Minibinder variants against the ligand-binding domain of EphB3

The target is the ligand-binding domain of ephrin type-B receptor 3, a receptor tyrosine kinase from Xenopus laevis. The site spans several strands and adjoining loops, with a mixture of charged, polar and nonpolar side chains.

Target sequence: EETLMDTKWTTSELAWVAYPDSGWEEVSGYDEASNPIRTYQVCNVRDSNQNNWLRTQFIPRQDVQRVYVELKFTVRDCNSLPNLRGSCKETFNFFYYESDSDSASADSPFWMENPYIKVDTIAPDESFSRRDSGRVNTKIRSFGPISRAGFYLAFQDLGACVSLISVRVFFKKCPRTTA

The starting design, a helical minibinder of 94 residues: SERRIRRLLRRLRRILRRHGGRFRRLEEYAYRKLSDRRSLREFARRYGDDASLLLAPLLHESGVDITDLFYYMSREERREILRILRRILRAARR

Predicted structure:
Amino acid sequence: EETLMDTKWTTSELAWVAYPDSGWEEVSGYDEASNPIRTYQVCNVRDSNQNNWLRTQFIPRQDVQRVYVELKFTVRDCNSLPNLRGSCKETFNFFYYESDSDSASADSPFWMENPYIKVDTIAPDESFSRRDSGRVNTKIRSFGPISRAGFYLAFQDLGACVSLISVRVFFKKCPRTTA
Amino acid sequence: SERRIRRLLRRLRRILRRHGGRFRRLEEYAYRKLSDRRSLREFARRYGDDASLLLAPLLHESGVDITDLFYYMSREERREILRILRRILRAARR
């Protein structure tokens, strides 16, 4: 394995792009080992019509064709939230977008599937009890083949209560079996 | 600037008390650590004026779930907490 980007590499601001700005918020939190880290949070579960996007900085491809992404996150169980009347969700969506340059902005590409390519819907593991709500989950997804100079990752919240704790982007090398 | 820090701590306490005791452990921990001159100077050394970096250990050590801040508090309340913490850190550095 070789890591292309890891949100745990820095204690400084990640400065990812959120749209709308009433959605995802960057805040320092902690990982499962109790180390301070930079995270993104959203919990607009009381509001309807949520469509909250978050996009990383440009990640150079470095000649890889298949990308692996490790996501560490929590999703709050909707039943654990009192007096909830809206449509509360317990998942969020994961996308990528390839580009030949670091040209993305708040207005381009449009914040939607196509041009963003959906990788998967991300859900927490089934827990033994509701008291395990907020348990840190680890999910790994991959996408490819990719061929552009680099890519962006994006996350879409449709009305869940999510802590995106860390994102690690890596690739797998062939073992050194050639002499 | 002890007087200024004390006033800022009272403002922080007032915000944290608005939510039916849900943030009591955070309030108690933060007040204790930020009113202690030695602890406060160490926080200022480690975190500079970055309020978000300070908030993380306060939540962690008090056992308060960060998603409760996002669920129960308004965006304006969260921003005010961070503003207060930044001002405390800046006052402690001078």

All structures and binding outcomes here are computed predictions, not measurements. Each mutant makes substitutions in the incumbent, the best binder design so far, and is compared with it.

1. What does Arg6→Asp + Glu27→Asp + Thr67→Asn do to the starting design? Prediction: The mutant is a much poorer predicted binder. Thr67, in helix 5, hydrogen-bonds to target Arg76 and rests against target Cys161; Asn trades both for a hydrogen bond to target Thr74. Binder positions 6 and 27 have no lasting target contact, so Asn67 is the likeliest cause, though it is not tested alone.

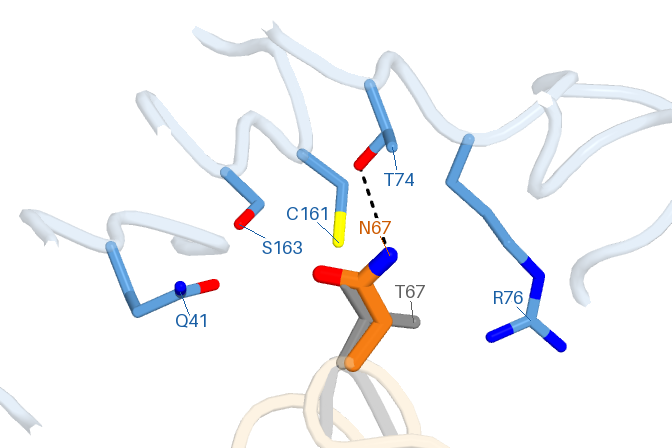
Thr67→Asn, with the old side chain gray, the new one orange, and target Gln41, Thr74, Arg76, Cys161 and Ser163 blue. Only one of the repeated predictions is pictured each time, with dashes for its possible hydrogen bonds; the discussion ignores those that don't recur across predictions.

2. How does Glu28→Arg + Leu40→Arg fare? Prediction: The predicted effect is neutral, and the incumbent stays. These positions, in helices 2 and 3, do not engage the target before or after. Elsewhere, binder Arg75 switches its salt bridge from target Glu25 to target Asp21.

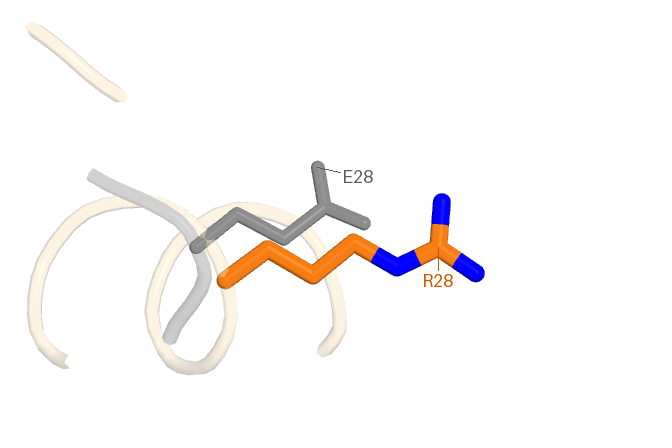
Glu28→Arg, with no target residue near enough to draw.

3. What follows from Ser52→Gln + Ile66→Gln? Prediction: The predicted effect is negative. In helix 4, Ser52 hydrogen-bonds to the side chain and backbone of target Ser28; Gln keeps the backbone bond and reaches target Glu26, Val27 and Arg38. In helix 5, Ile66 lies against target Val27 and Gln41; its replacement loses the latter and bonds to the target Ser28 backbone. Losing nonpolar surface may outweigh the added hydrogen bonds, but either substitution could be responsible.

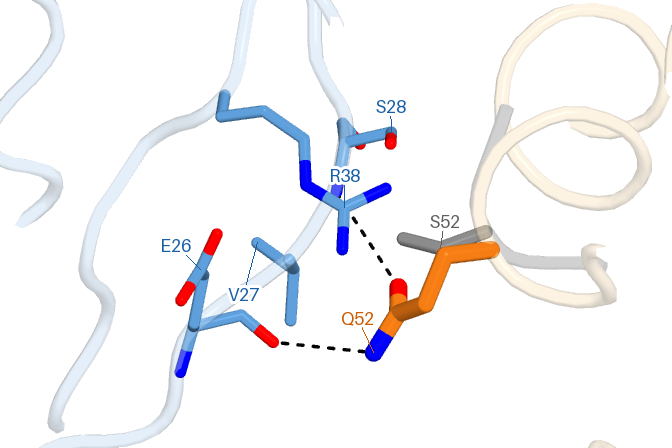
Ser52→Gln beside target Glu26, Val27, Ser28 and Arg38.

4. What about His60→Tyr + Phe70→His? Prediction: This is a poorer predicted binder. His60, in helix 4, leans on target Tyr30, whereas Tyr finds no stable partner. Phe70, in helix 5, covers target Glu25, Val27 and Gln41, and the smaller, more polar His loses the valine. Either loss could matter.

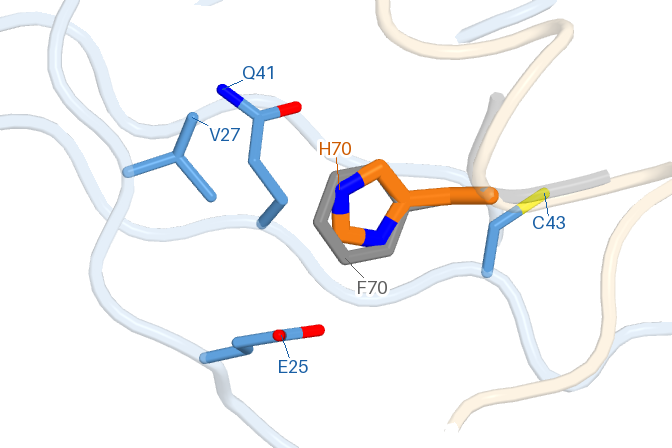
Phe70→His beside target Glu25, Val27, Gln41 and Cys43.

5. How does Asp50→Trp + Leu53→Gln + Tyr71→Trp compare? Prediction: The predicted effect is strongly negative. Loop residue 50 exchanges its salt bridge to target Arg38 for broad packing nearby. Gln53 hydrogen-bonds to target Ser28 and Arg38, which Leu only grazes. In helix 5, Trp71 stays against the target loops but loses Tyr's contact with target Cys43 and its hydrogen bond to the target Pro82 backbone. Binder Ser52 also loses its bonds to target Ser28, and no single cause can be separated out.

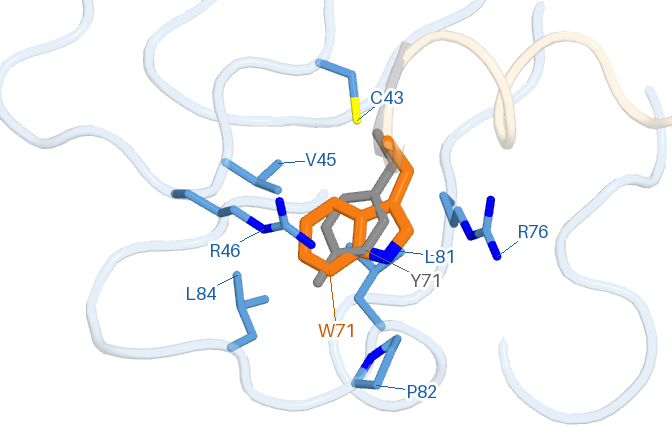
Tyr71→Trp among target Cys43, Val45, Arg46, Leu81, Pro82 and Leu84.

6. What does Ser52→Asp do? Prediction: Predicted binding is about the same, so the starting design remains the incumbent. Asp keeps Ser's hydrogen bonds to target Ser28, touches target Val27 and forms a salt bridge with target Arg38. Binder Asp50 loses its own bridge to that arginine, so one charge pair may simply replace another.

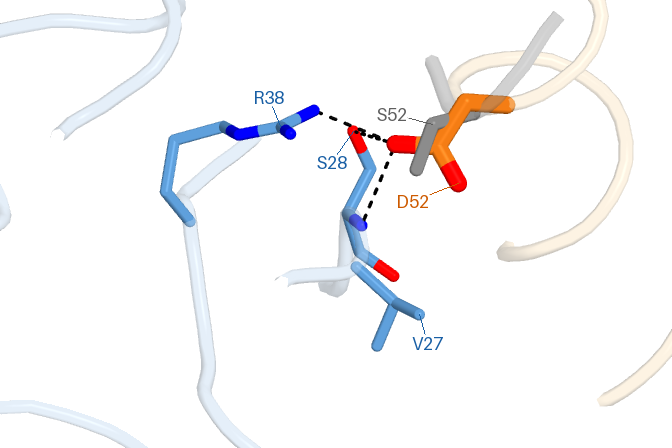
Ser52→Asp with target Val27, Ser28 and Arg38.

7. What comes of Arg75→Asn? Prediction: The predicted effect is negligible, and the substitution is not kept. In helix 6, Asn gives up Arg's salt bridge to target Glu25, retains a bond to the target Asp21 backbone and adds contact with target Ser22. Binder Arg78 settles against the glutamate, which may compensate.

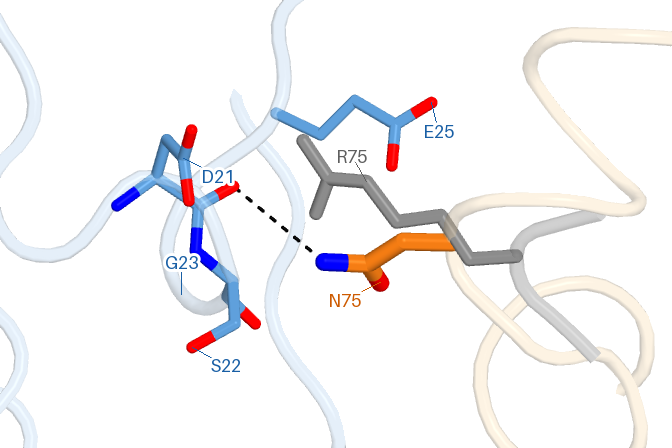
Arg75→Asn near target Asp21, Ser22, Gly23 and Glu25.

8. How does Ser52→Asp + Thr67→Leu fare? Prediction: The mutant is a better predicted binder and becomes the incumbent. Asp52 again takes over the bridge to target Arg38. Leu67 gives up Thr's hydrogen bond but nestles against target Arg76, Cys161, Val162 and Ser163, while binder Asp65 gains a salt bridge to that Arg76. Since Asp52 alone is neutral, the gain points to Leu67, probably through fuller nonpolar packing.

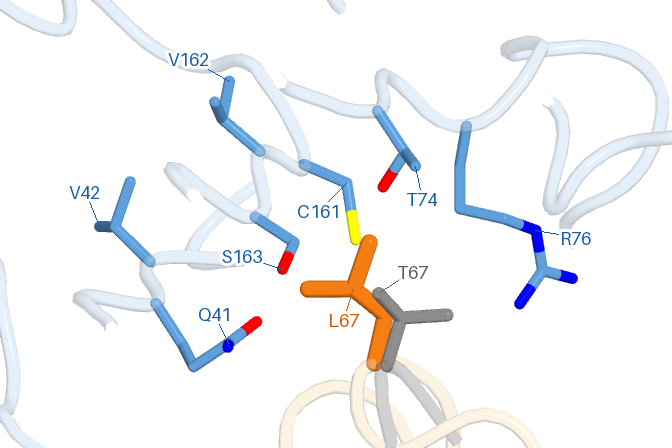
Thr67→Leu with target Thr74, Arg76, Cys161, Val162 and Ser163.

9. What about Arg4→Glu + Ala51→Gly? Prediction: Predicted binding is essentially unchanged, and the incumbent stays. Neither position 4, in helix 1, nor position 51, in helix 4, holds a target contact with the old or new residue.

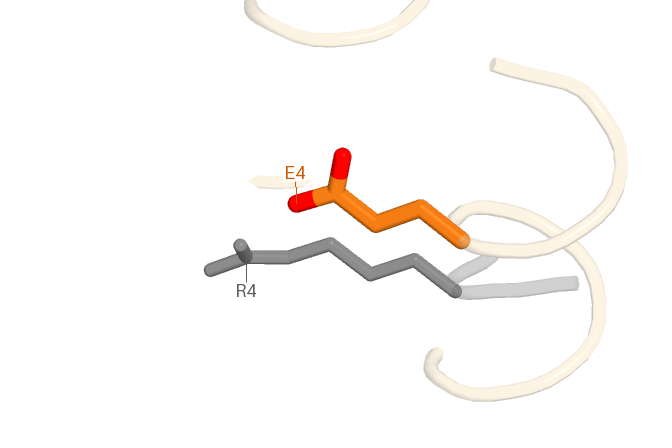
Arg4→Glu, with no target residue close enough to show.

10. What follows from Leu53→Ala? Prediction: The predicted effect is positive, and Ala53 is carried forward. In the incumbent, this helix 4 leucine rests on target Pro36, whereas Ala only brushes target Ser28. The contacts do not explain the gain, though a small side chain might let the helix sit more comfortably.

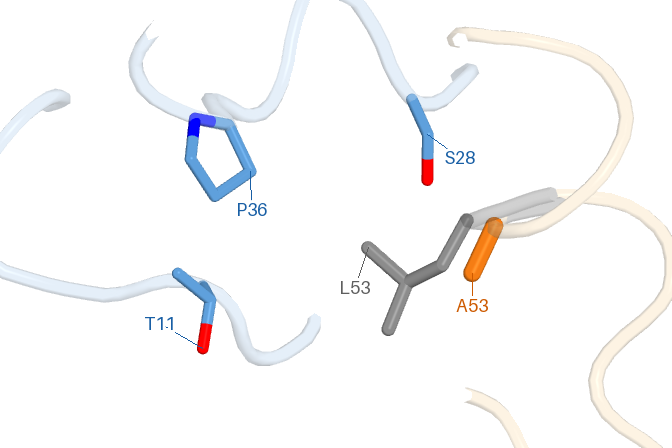
Leu53→Ala near target Thr11, Ser28 and Pro36.

11. How does Arg4→Glu + Asp52→Ser + Leu67→Gln compare? Prediction: A far poorer predicted binder results. Position 4 remains off the interface. Ser52 keeps the bonds to target Ser28 but returns the target Arg38 bridge to binder Asp50. Gln67 hydrogen-bonds to target Cys161 and Ser163 but loses Leu's contact with target Val162. Binder His60 and Asp65 also lose contacts, so the cost may be shared among several changes.

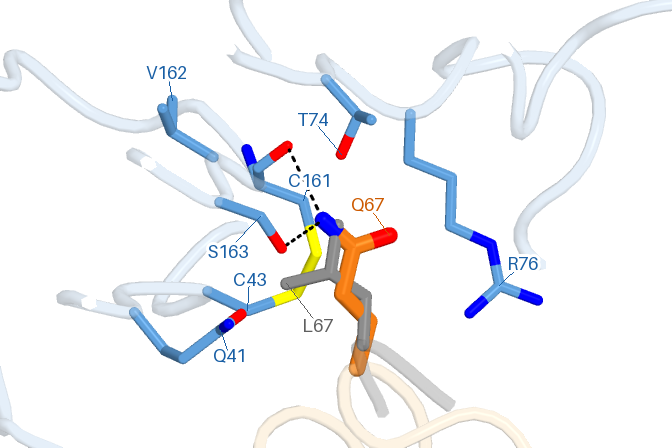
Leu67→Gln with target Gln41, Arg76, Cys161, Val162 and Ser163.

12. What does Leu67→Tyr do? Prediction: Its predicted effect is strongly negative. Tyr still meets target Arg76 and Cys161, reaches target Ser133 and hydrogen-bonds to target Thr74, but leaves target Val162 and Ser163. Binder Asp52 also loses its bonds to target Ser28, suggesting that the ring is too bulky here and shifts the binder.

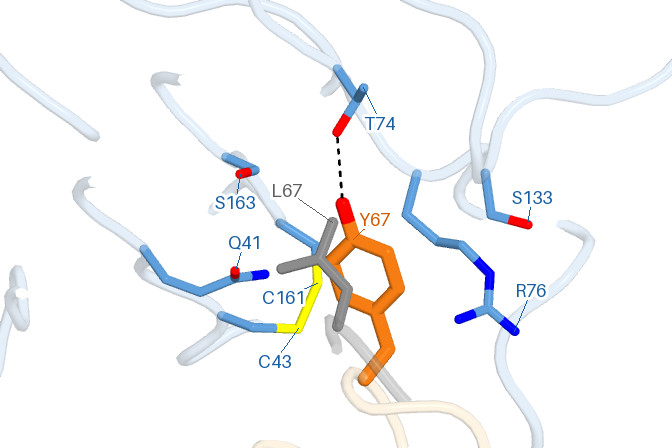
Leu67→Tyr among target Thr74, Arg76, Ser133 and Cys161.

13. What comes of Leu67→Gln alone? Prediction: The mutant is a poorer predicted binder. Gln hydrogen-bonds to target Thr74, Ser163 and the Cys161 backbone, but lacks Leu's packing against target Arg76 and Val162. These bonds may not repay the cost of taking an amide out of water. The larger drop in mutant 11 suggests that its other substitutions, most plausibly Asp52→Ser, also matter in that setting.

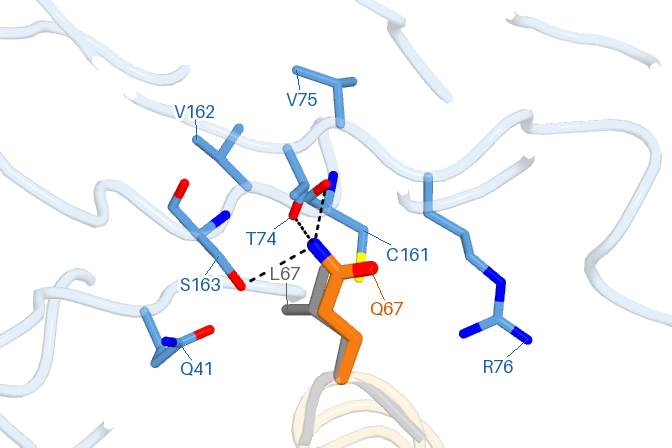
Leu67→Gln beside target Thr74, Arg76, Cys161, Val162 and Ser163.

14. What about Asp52→Thr + Phe70→Tyr? Prediction: The predicted effect is large and negative. Thr52 hydrogen-bonds to target Ser28 and Arg38, but lacks Asp's salt bridge and backbone bond. Tyr70 gains a hydrogen bond to target Glu25 and touches target Cys43, but loses target Val27. Binder His60 also lets go of target Tyr30 and Ser34. Neither substitution can be singled out.

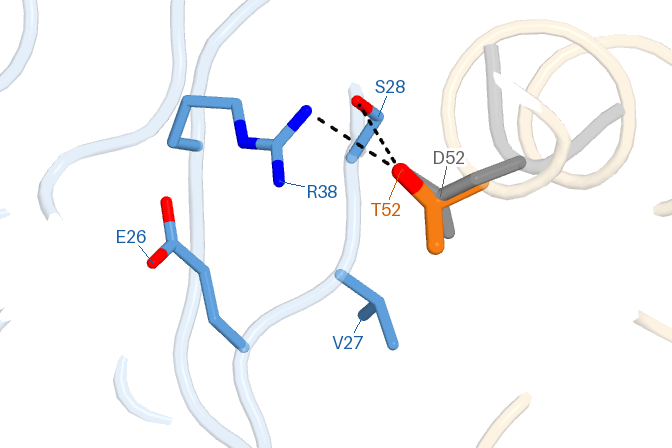
Asp52→Thr with target Glu26, Val27, Ser28 and Arg38.

15. How does Leu9→Ile + Ala51→Gly + Pro57→His fare? Prediction: It is a slightly better predicted binder, and all three substitutions enter the incumbent. Positions 9, in helix 1, and 51 make no lasting target contact. In helix 4, Pro57 lies against target Tyr30, which His only skims. The contacts leave this small gain unexplained.

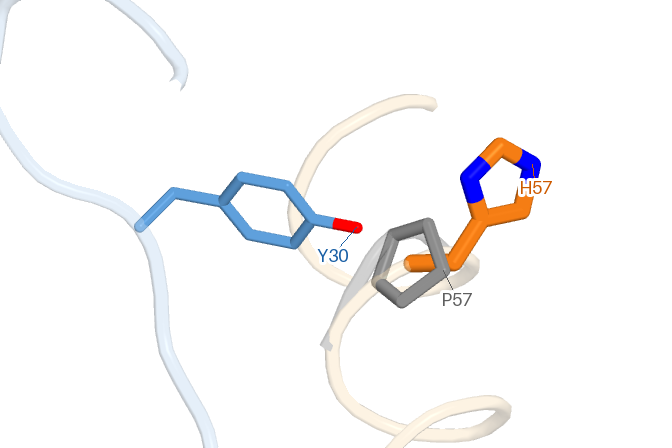
Pro57→His beside target Tyr30.

16. What follows from Ile66→Thr + Tyr72→Trp? Prediction: The predicted effect is neutral, so neither is kept. Thr66 retains Ile's contact with target Gln41 but loses target Val27. Trp72, also in helix 5, keeps Tyr's contact with target Pro82 and adds target Arg46. A loss and a gain may cancel, or both may be unimportant.

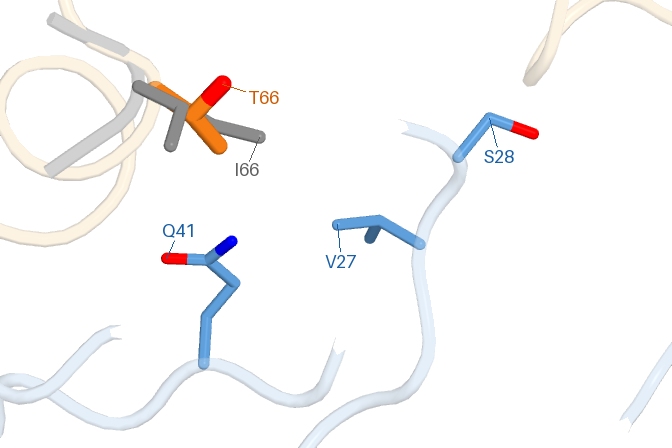
Ile66→Thr near target Val27, Ser28 and Gln41.

The best design overall is mutant 15, a far better predicted binder than the start, with a confidently modelled interface. It carries Leu9→Ile + Ala51→Gly + Ser52→Asp + Leu53→Ala + Pro57→His + Thr67→Leu.

Final sequence: SERRIRRLIRRLRRILRRHGGRFRRLEEYAYRKLSDRRSLREFARRYGDDGDALLAHLLHESGVDILDLFYYMSREERREILRILRRILRAARR

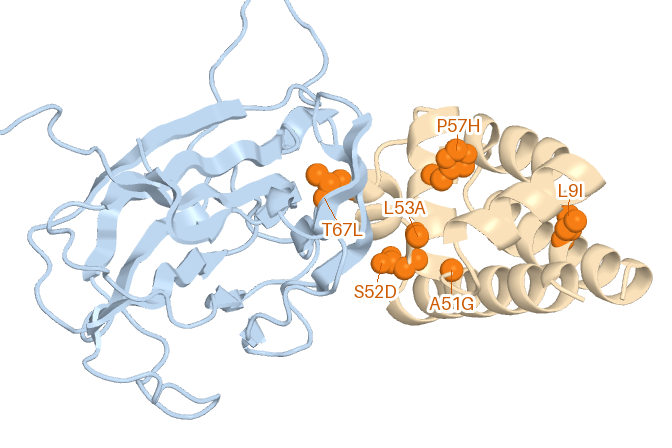
The final complex, with the target pale blue, the binder pale orange and side chains that differ from the start as orange spheres.

What does this target want from a binder? The predictions most clearly favor a medium-sized aliphatic side chain, Leu, at binder position 67, against target Arg76 and Cys161 to Ser163. Around it, binder Ile66 and Phe70 offer nonpolar surface near target Gln41, while binder Tyr71 lies against the target loops and hydrogen-bonds to the backbone of their Pro82. These neighbours are varied only in combinations, so their individual needs are less certain.

On helix 4, the predictions favor a small Ala at 53, and Asp at 52 to engage target Ser28 and Arg38, although Ser serves equally in the starting design. Binder Ala56 and His60 cover target Tyr30. Complementary charges complete the modelled interface: binder Asp65 and Asp68 pair with target Arg76, and binder Arg78 and the replaceable Arg75 pair with target Glu25.

The predictions argue against an amide or a bulky Tyr at binder position 67 and, more tentatively, against polar rings at 70. Above all, they discourage trading well-fitted nonpolar packing for extra hydrogen bonds.